Designing a nanobody against a DUF3077 domain-containing protein

A tryptophan projects from a helix of the target, a DUF3077 domain-containing protein, offering a binder both a broad ring to lie against and a hydrogen-bond donor. The structures and outcomes described here were computed, not measured, and remain plausible but untested predictions.

Target sequence: MSKETGKTVGVVDFIRSEQSPTGLFRIAPGVPCDYALEQASTVLGCVHKLIQAGLLDEDGEMMWAAYFLCEFAKSIVDDVGLGMQKA

Starting nanobody: QVQLQESGGGLVQPGGSLRLSCAASGRIPSDSFASWFRQAPGKEREFVAVAIGSSGSTFYADSVQGRFTVSRDDAKNTVYLQMNSLKPEDTAVYYCAIYRMEEPGGLQSYWGQGTQVTVSS

Predicted complex (target, then binder):
Amino acid sequence: MSKETGKTVGVVDFIRSEQSPTGLFRIAPGVPCDYALEQASTVLGCVHKLIQAGLLDEDGEMMWAAYFLCEFAKSIVDDVGLGMQKA
Amino acid sequence: QVQLQESGGGLVQPGGSLRLSCAASGRIPSDSFASWFRQAPGKEREFVAVAIGSSGSTFYADSVQGRFTVSRDDAKNTVYLQMNSLKPEDTAVYYCAIYRMEEPGGLQSYWGQGTQVTVSS
């Protein structure tokens, strides 16, 4: 077990269902945390635009995209945070 | 089939606060979008706030950022909107809406009847 300072831990998974309680995706370990958090911030900007456009057009695909991307961003933050808590 | 009922609206002075509640007749799915919209007389409906259940993320319209807080209590099947520092331009009918993810690729929306908020001296 190795905990590199400033890197993702790689334990958070996401996108689950009743048919698959294991998450379809997992955060990759060893990614620089500052880079990972920059990506999370960018993804949340995309979510904000997709929500505004999806609500205006009542576009289910945009709302699904917002949901998935929000899960990506939250999972990045959680994985970074878990490493900091356990360090 | 989820029925939504808003409450907590009323008349309030500028600078005041109100807390809106939205009671659902059934379980609010953890992967749903719980949102608030508003419509002022003579204007189109506009987005106010959303809480995304699975991530816990919240997003706000620029006009309410920092003053309003959306939250959800899925155990109580209720969505809230805390409105602080209210301004006359916040006067509107406020609507609660839940967007449920429907597999595969579907989306179902449910809307409340609205609650009036009036900000006036």
């Amino acid at each position: 077990m190795s905990k590199e300072t400033g890197k993702t831990v790689g334990v958070v998974d996401f996108i689950r269902s009743e048919q698959s309680p294991t998450g379809l995706f997992r955060i990759a370990p060893g990614v620089p945390c500052d880079y990972a958090l920059e990506q999370a911030s960018t993804v949340l900007g995309c979510v904000h635009k997709l929500i505004q456009a999806g609500l205006l057009d009542e576009d289910g695909e945009m709302m699904w995209a917002a949901y998935f991307l929000c899960e990506f961003a939250k999972s990045i933050v959680d994985d970074v945070g878990l490493g900091m808590q356990k360090a | 089939q989820v029925q939504l009922q808003e409450s907590g609206g009323g008349l309030v002075q500028p600078g005041g606060s109100l807390r809106l509640s939205c009671a659902a007749s059934g379980r609010i799915p953890s992967d749903s979008f719980a949102s608030w919209f508003r419509q002022a007389p003579g204007k189109e409906r506009e987005f106010v706030a959303v809480a995304i259940g699975s991530s816990g993320s919240t997003f706000y319209a620029d006009s309410v950022q920092g003053r309003f807080t959306v939250s959800r209590d899925d155990a109580k099947n209720t969505v809230y909107l805390q409105m602080n520092s209210l301004k006359p331009e916040d006067t509107a009918v406020y609507y609660c809406a839940i967007y449920r993810m429907e597999e595969p690729g579907g989306l179902q929306s449910y809307w409340g009847q609205g609650t009036q908020v009036t900000v006036s001296s």

Residues are numbered sequentially along each chain, not by an antibody scheme. In the starting model, the binder's CDR3 loop met that tryptophan, W64, while CDR1 reached the target's Y67. CDR2 spanned the target's helical surface around H48 and C70, and two framework phenylalanines touched its L55. Each candidate was made from, and compared with, the working design, meaning the best one so far. All edits were to the binder.

1. It would seem from the model that I52->F + S54->G + F59->E left affinity lower. F59 had rested against the target's L44, V47, H48, I51 and C70, and S54 had hydrogen-bonded to its E71, while I52 made little contact. No reliable complex emerged. Placing a charge on a largely nonpolar patch was a plausible cause, though the edits were not separated.

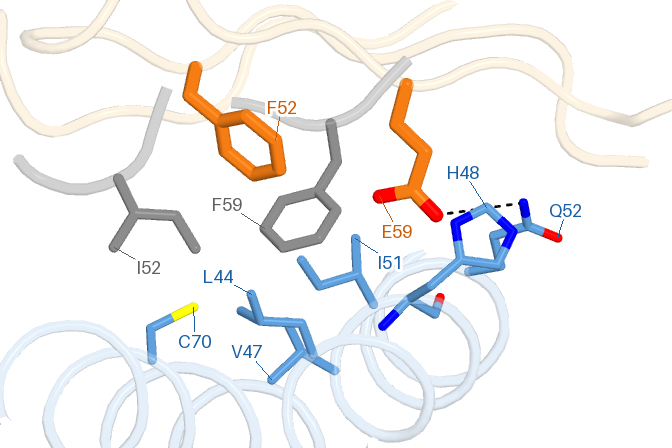
F59->E and I52->F beside target L44, V47, H48, I51 and C70, with old side chains gray, new ones orange and target residues blue. Here and below, any dashes link polar atoms that lie close in one sampled model; the description keeps to bonds found in a majority of the models.

2. Carrying F59->Y, the binder was predicted to attach less firmly. Tyrosine adds only a hydroxyl, yet the candidate could not be placed with confidence. The patch around the target's V47 and I51 probably lacked the room or the partner for that polar group.

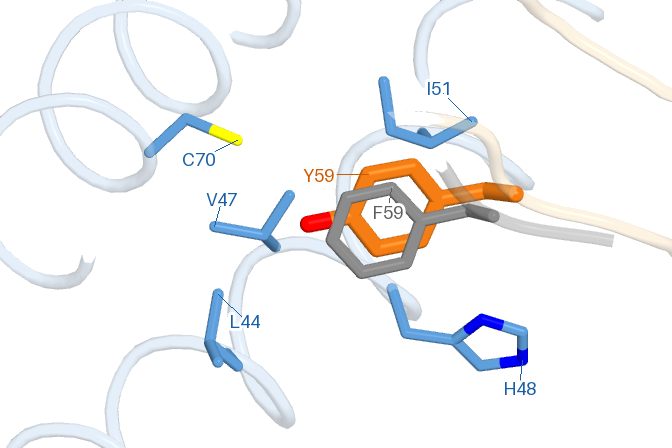
F59->Y beside target L44, V47, H48, I51 and C70.

3. The takeaway for M101->R was that predicted binding deteriorated sharply. Methionine had lain against the target's W64 and Y67, whereas arginine gave no dependable pose. Although arginine can stack on aromatic rings, this spot appeared to prefer an uncharged side chain.

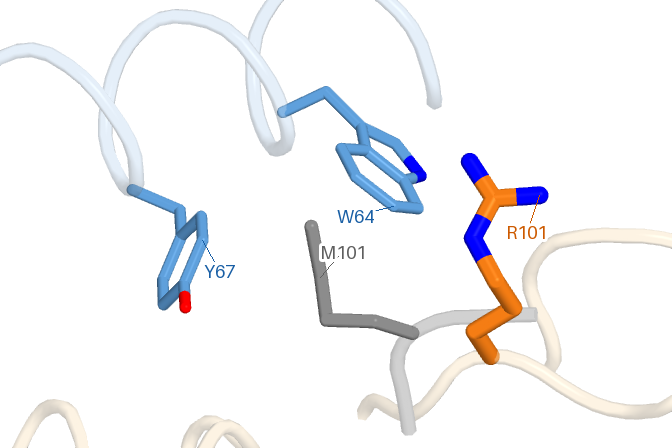
M101->R laid onto the earlier pose, with target W64 and Y67.

4. D31->T + V50->I + F59->Y was a heavy loser for modelled binding. D31 had touched the target's Y67, and V50 its I51, but the new contacts were unresolved. The setback exceeded that of F59->Y alone, suggesting a further cost from one or both accompanying edits in this combination.

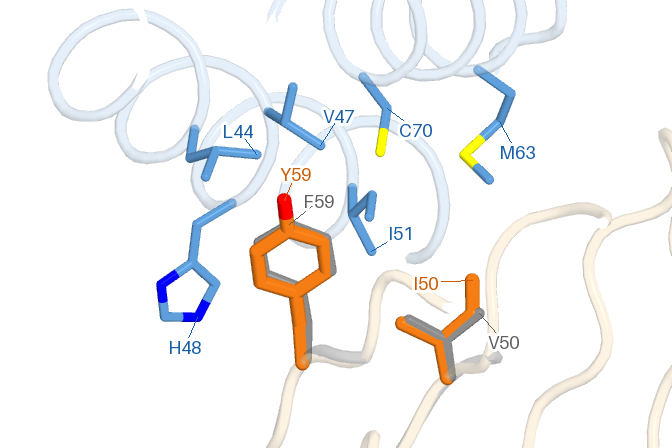
F59->Y and V50->I laid onto the earlier pose, with target V47, H48, I51 and M63.

5. F33->Y + V50->I seemed to leave computed affinity about where it was. Y33 kept the ring's contacts with target I51, M63 and Y67, adding hydrogen bonds to the backbone of the last two. I50 reached target L55, but the binder's F47 lost I51. The new bonds may only have repaid the cost of taking a hydroxyl out of water. The starting nanobody remained the working design.

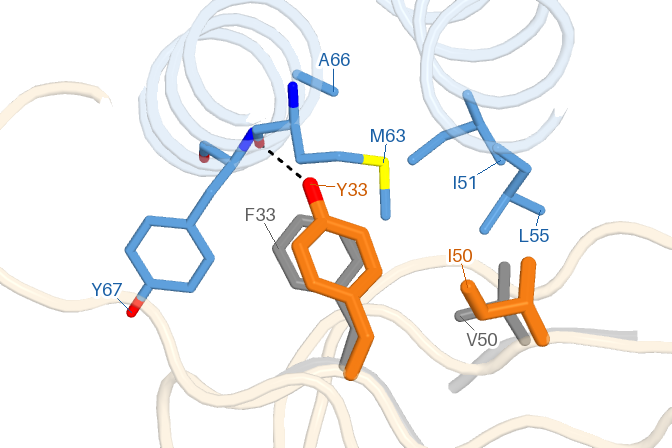
F33->Y and V50->I beside target I51, L55, M63 and Y67.

6. With D31->I + F33->G + E103->I, the binder was expected to attach far less firmly. D31 and E103 had touched the target's Y67 and W64 respectively, and F33 had bridged its I51, M63 and Y67. No convincing pose remained. Removing the whole ring probably left a hollow, although the other edits may have contributed.

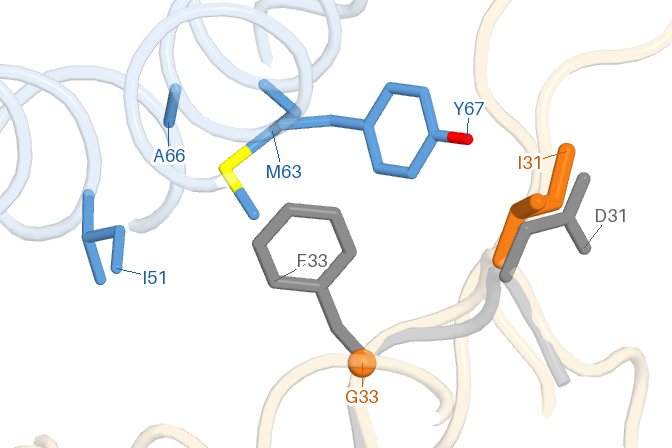
F33->G and D31->I laid onto the earlier pose, with target I51, M63, A66 and Y67.

7. For F59->S + G106->M, the prediction was that binding deteriorated. The model settled on no clear arrangement. Serine was presumably too small and polar to replace the ring, while methionine may have disturbed the backbone hydrogen bond between G106 and the target's W64.

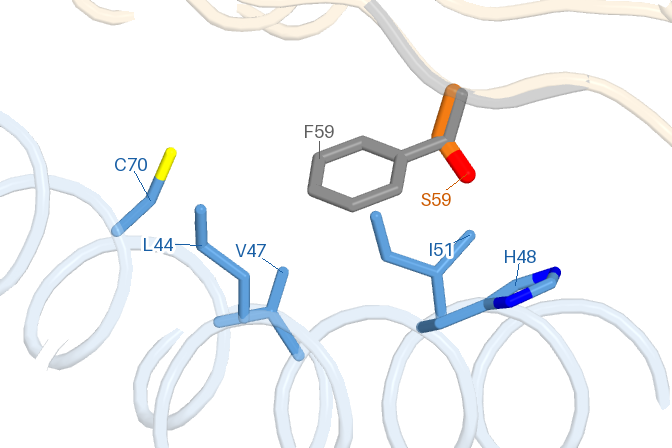
F59->S laid onto the earlier pose, with target L44, V47, H48, I51 and C70.

8. I52->V + S57->G + G105->L lost by a wide margin in predicted binding. I52 and S57 had only grazed the target around C70, as had G105 at W64. Such faint contacts did not explain the result, and the candidate offered no trustworthy complex to inspect.

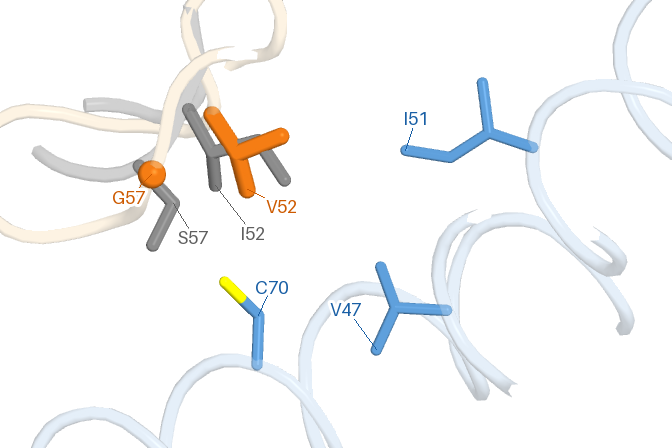
I52->V and S57->G laid onto the earlier pose, with target V47, I51 and C70.

9. It appeared that Y99->F + E102->I left predicted affinity higher. F99 kept the target's L55 and also reached E58, while position 102 went from brushing W64 to bonding with it through the backbone. Elsewhere, the binder's F33 traded target Y67 for L55, and F47 lost I51 and L55. A resettling of CDR3 may have produced the gain. Both edits entered the working design.

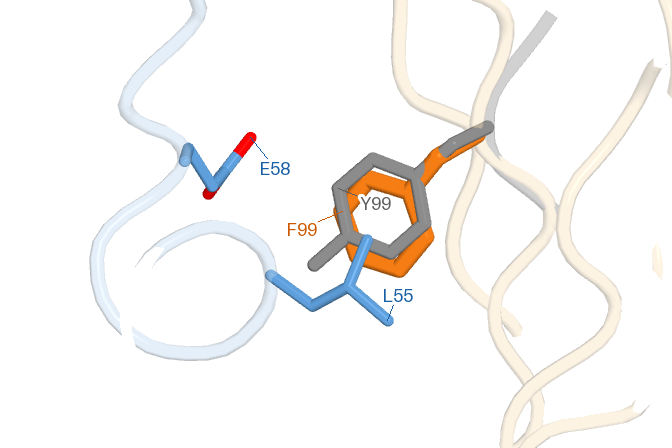
Y99->F beside target L55 and E58, with the old binder laid onto the new pose.

10. Carrying F33->I + S35->D + L107->Y, the binder was modelled as attaching less firmly. F33 had met the target's L55 and M63, L107 its E58 and M63, and S35 had skimmed L55. The new placement was uncertain. Reshaping two partners of M63, or bringing a charge near L55, could have been responsible.

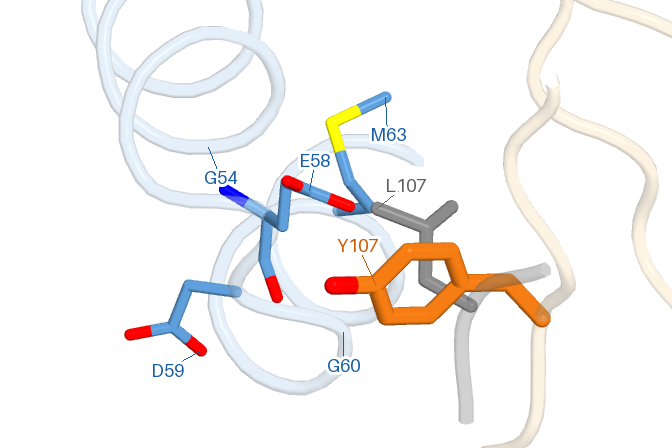
L107->Y laid onto the earlier pose, with target E58, G60 and M63.

11. The takeaway for G105->R was that computed binding improved. Glycine had scarcely touched the target's G60, E61 and W64, whereas arginine lay against E61 and formed a salt bridge with it. Since this was the only edit, charge pairing was the likely explanation. R105 was carried forward.

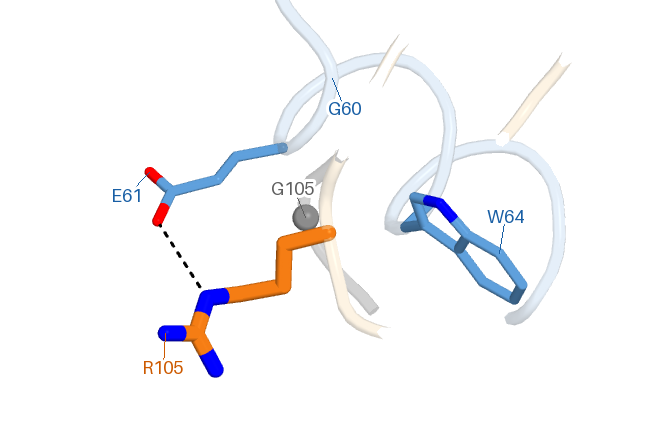
G105->R beside target G60, E61 and W64.

12. R105->S + L107->F was a predicted loser for binding. Serine gave up the salt bridge to target E61, though its backbone bonded to W64, and F107 exchanged target M63 for G60. The binder's I102 and E103 also lost their hold on W64. Contacts regained by its F33 and F47 apparently did not compensate.

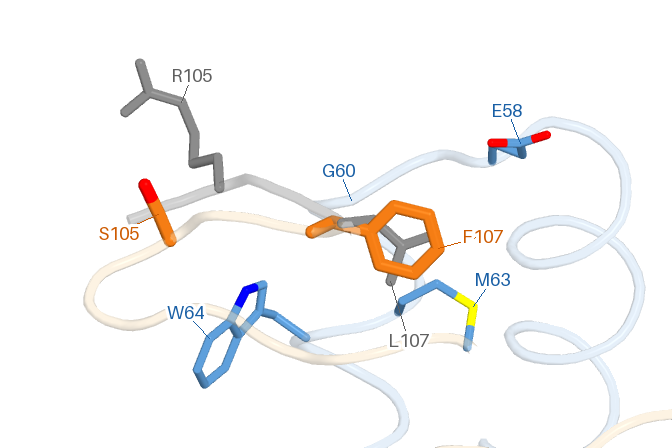
L107->F and R105->S beside target E58, G60, M63 and W64, with the old binder laid onto the new pose.

13. It would seem that F99->Y + G106->E left modelled affinity lower. Y99 hydrogen-bonded to the backbone of target L55 but lost E58. Binder positions 106 and 102 both lost their backbone bonds to W64, suggesting that the loop had shifted at a cost the new contacts could not repay.

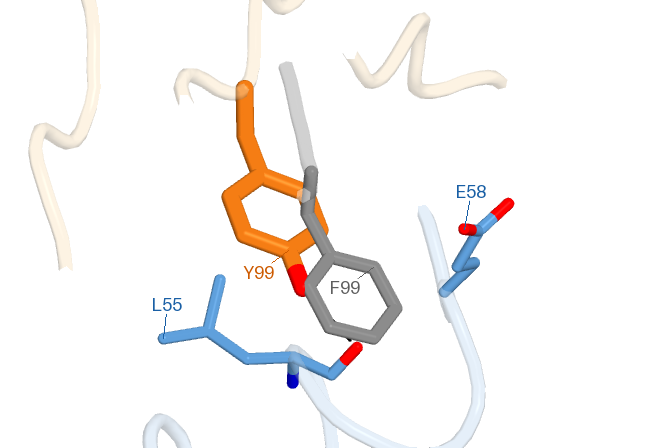
F99->Y beside target L55 and E58.

14. With F33->M + F59->Y + L107->A, the binder was predicted to hold on far less firmly. No credible pose was found. F59->Y had already been unfavorable alone, and replacing the F33 ring and shortening L107 probably also stripped nonpolar cover from the target's M63, which both had touched.

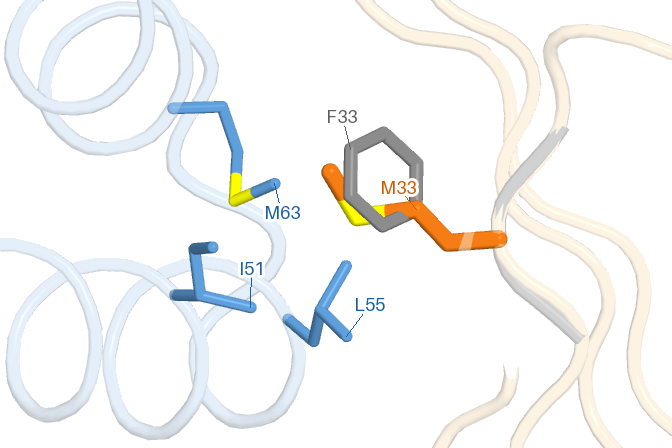
F33->M laid onto the earlier pose, with target I51, L55 and M63.

15. For P104->Y + R105->E, computed binding deteriorated. E105 still touched the target's E61, but like charges now stood in place of a salt bridge and probably repelled each other. Proline had grazed target W64, whereas Y104 found no lasting partner. The binder's E103 and G106 also lost their W64 contacts.

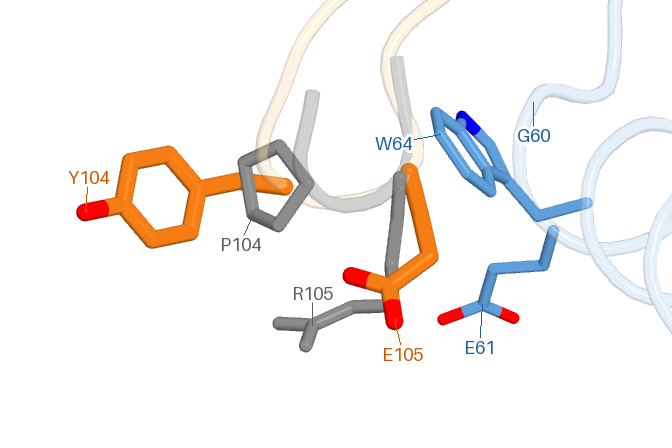
R105->E and P104->Y beside target G60, E61 and W64.

16. S109->M was a heavy loser for predicted binding. Serine had hydrogen-bonded to the target's E58, and with methionine the complex could not be modelled reliably. The lost hydroxyl, the added bulk or both may have been to blame.

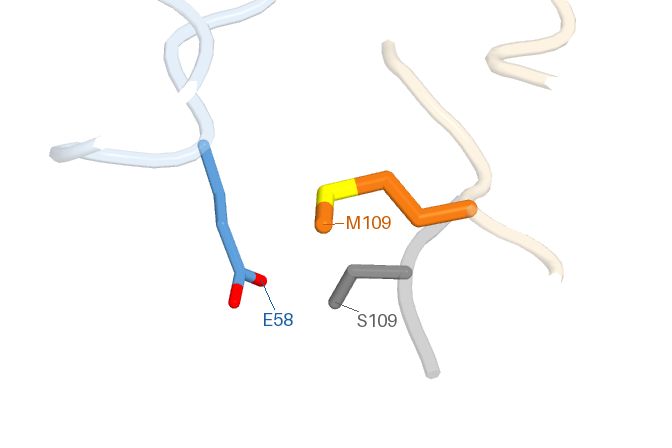
S109->M beside target E58.

17. F99->M + P104->M appeared to leave computed affinity lower. M99 retained the target's L55 but not E58, and M104 made no stable contact. As in the other candidate that replaced P104, the binder's E103 and G106 let go of W64, hinting that the rigid proline helped shape the loop.

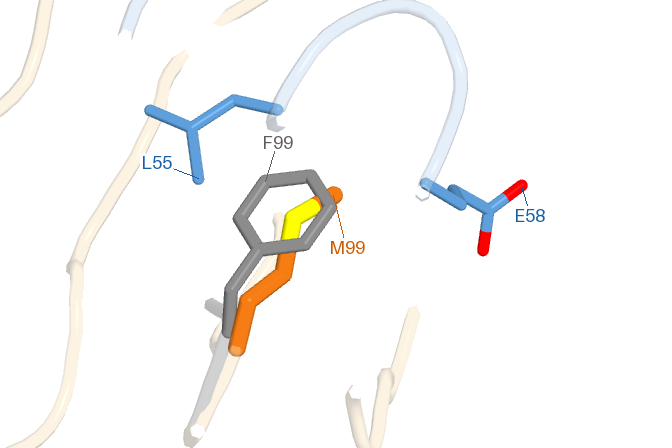
F99->M beside target L55 and E58.

18. Carrying G106->L, the binder was expected to attach much less firmly. Glycine had bonded through its backbone to the target's W64, while leucine yielded no well-defined pose. The position probably required glycine's small size or unusual backbone freedom, consistent with the earlier candidates bearing methionine or glutamate there.

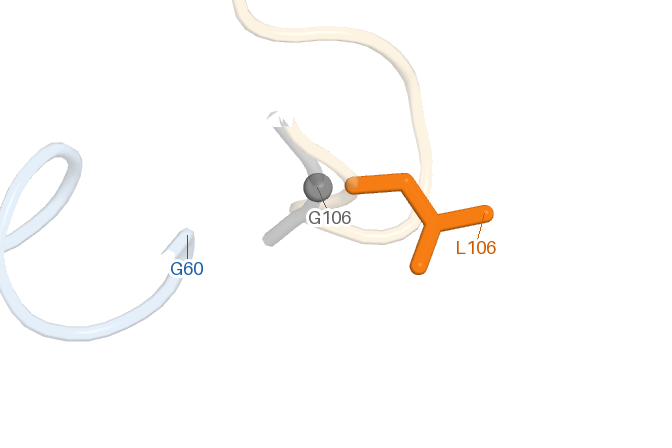
G106->L beside target G60.

19. The takeaway for S57->W + M101->L + L107->I was that predicted binding improved greatly. S57 had lacked a steady partner, but W57 spread across the target's L44, C70, A73, K74 and V77 and hydrogen-bonded to the C70 backbone. L101 kept target M63, W64 and Y67, and I107 added G60 to E58 and M63. The binder's F33 regained Y67, and its F47 regained I51 and L55. The surface covered by tryptophan was a plausible source of the gain, though no candidate isolated it. All three edits were kept.

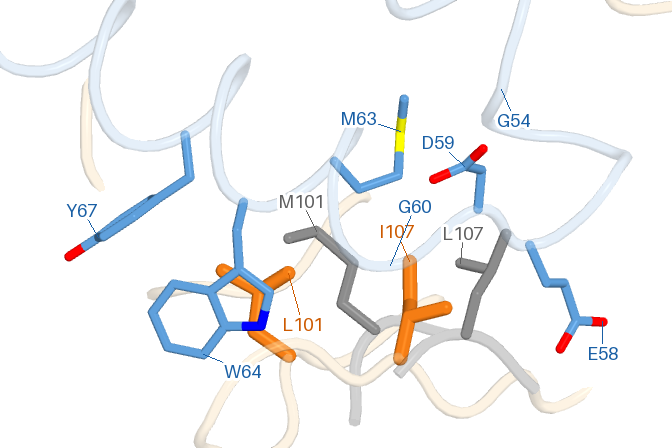
L107->I and M101->L beside target E58, G60, M63, W64 and Y67.

Candidate 19 was the best design overall, with a confidently modelled interface and far better predicted binding than the start. It carried S57->W + Y99->F + M101->L + E102->I + G105->R + L107->I.

Final nanobody: QVQLQESGGGLVQPGGSLRLSCAASGRIPSDSFASWFRQAPGKEREFVAVAIGSSGWTFYADSVQGRFTVSRDDAKNTVYLQMNSLKPEDTAVYYCAIFRLIEPRGIQSYWGQGTQVTVSS

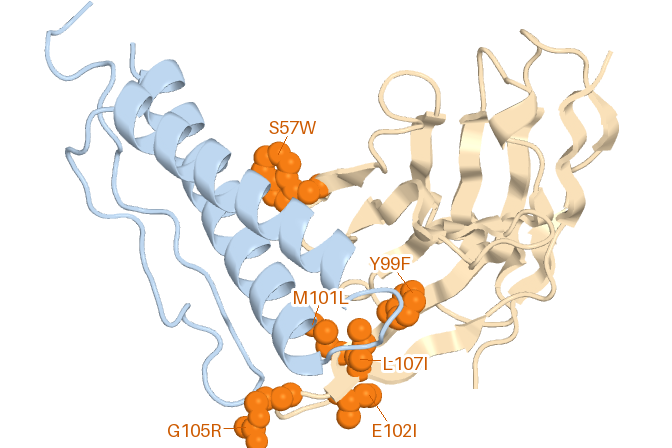
The final complex, with the target pale blue, the binder pale orange and side chains that differ from the start as orange spheres.

For this target, the predictions favored broad nonpolar coverage. Aromatic binder residues supplied much of it: F33 against the target's I51, M63 and Y67, F59 against V47 and H48, W57 around C70 and V77, and F99 against L55, which the framework's F37 and F47 also touched. Uncharged, aliphatic side chains suited binder positions 101 and 107, beside the target's M63.

Around that core, the predictions favored specific polar partners: a positive charge at binder position 105 for target E61, and small hydrogen-bonding residues at 109 for E58 and, less certainly, at 54 for E71. The target's W64 was best met by a CDR3 that kept P104 and G106 and offered backbone hydrogen bonds at 102 and 106. The changes to avoid were polar groups at 59, a positive charge at 101, an acid at 105, any side chain at 106, bulk at 109 and, judging from combined edits, loss of the ring at 33.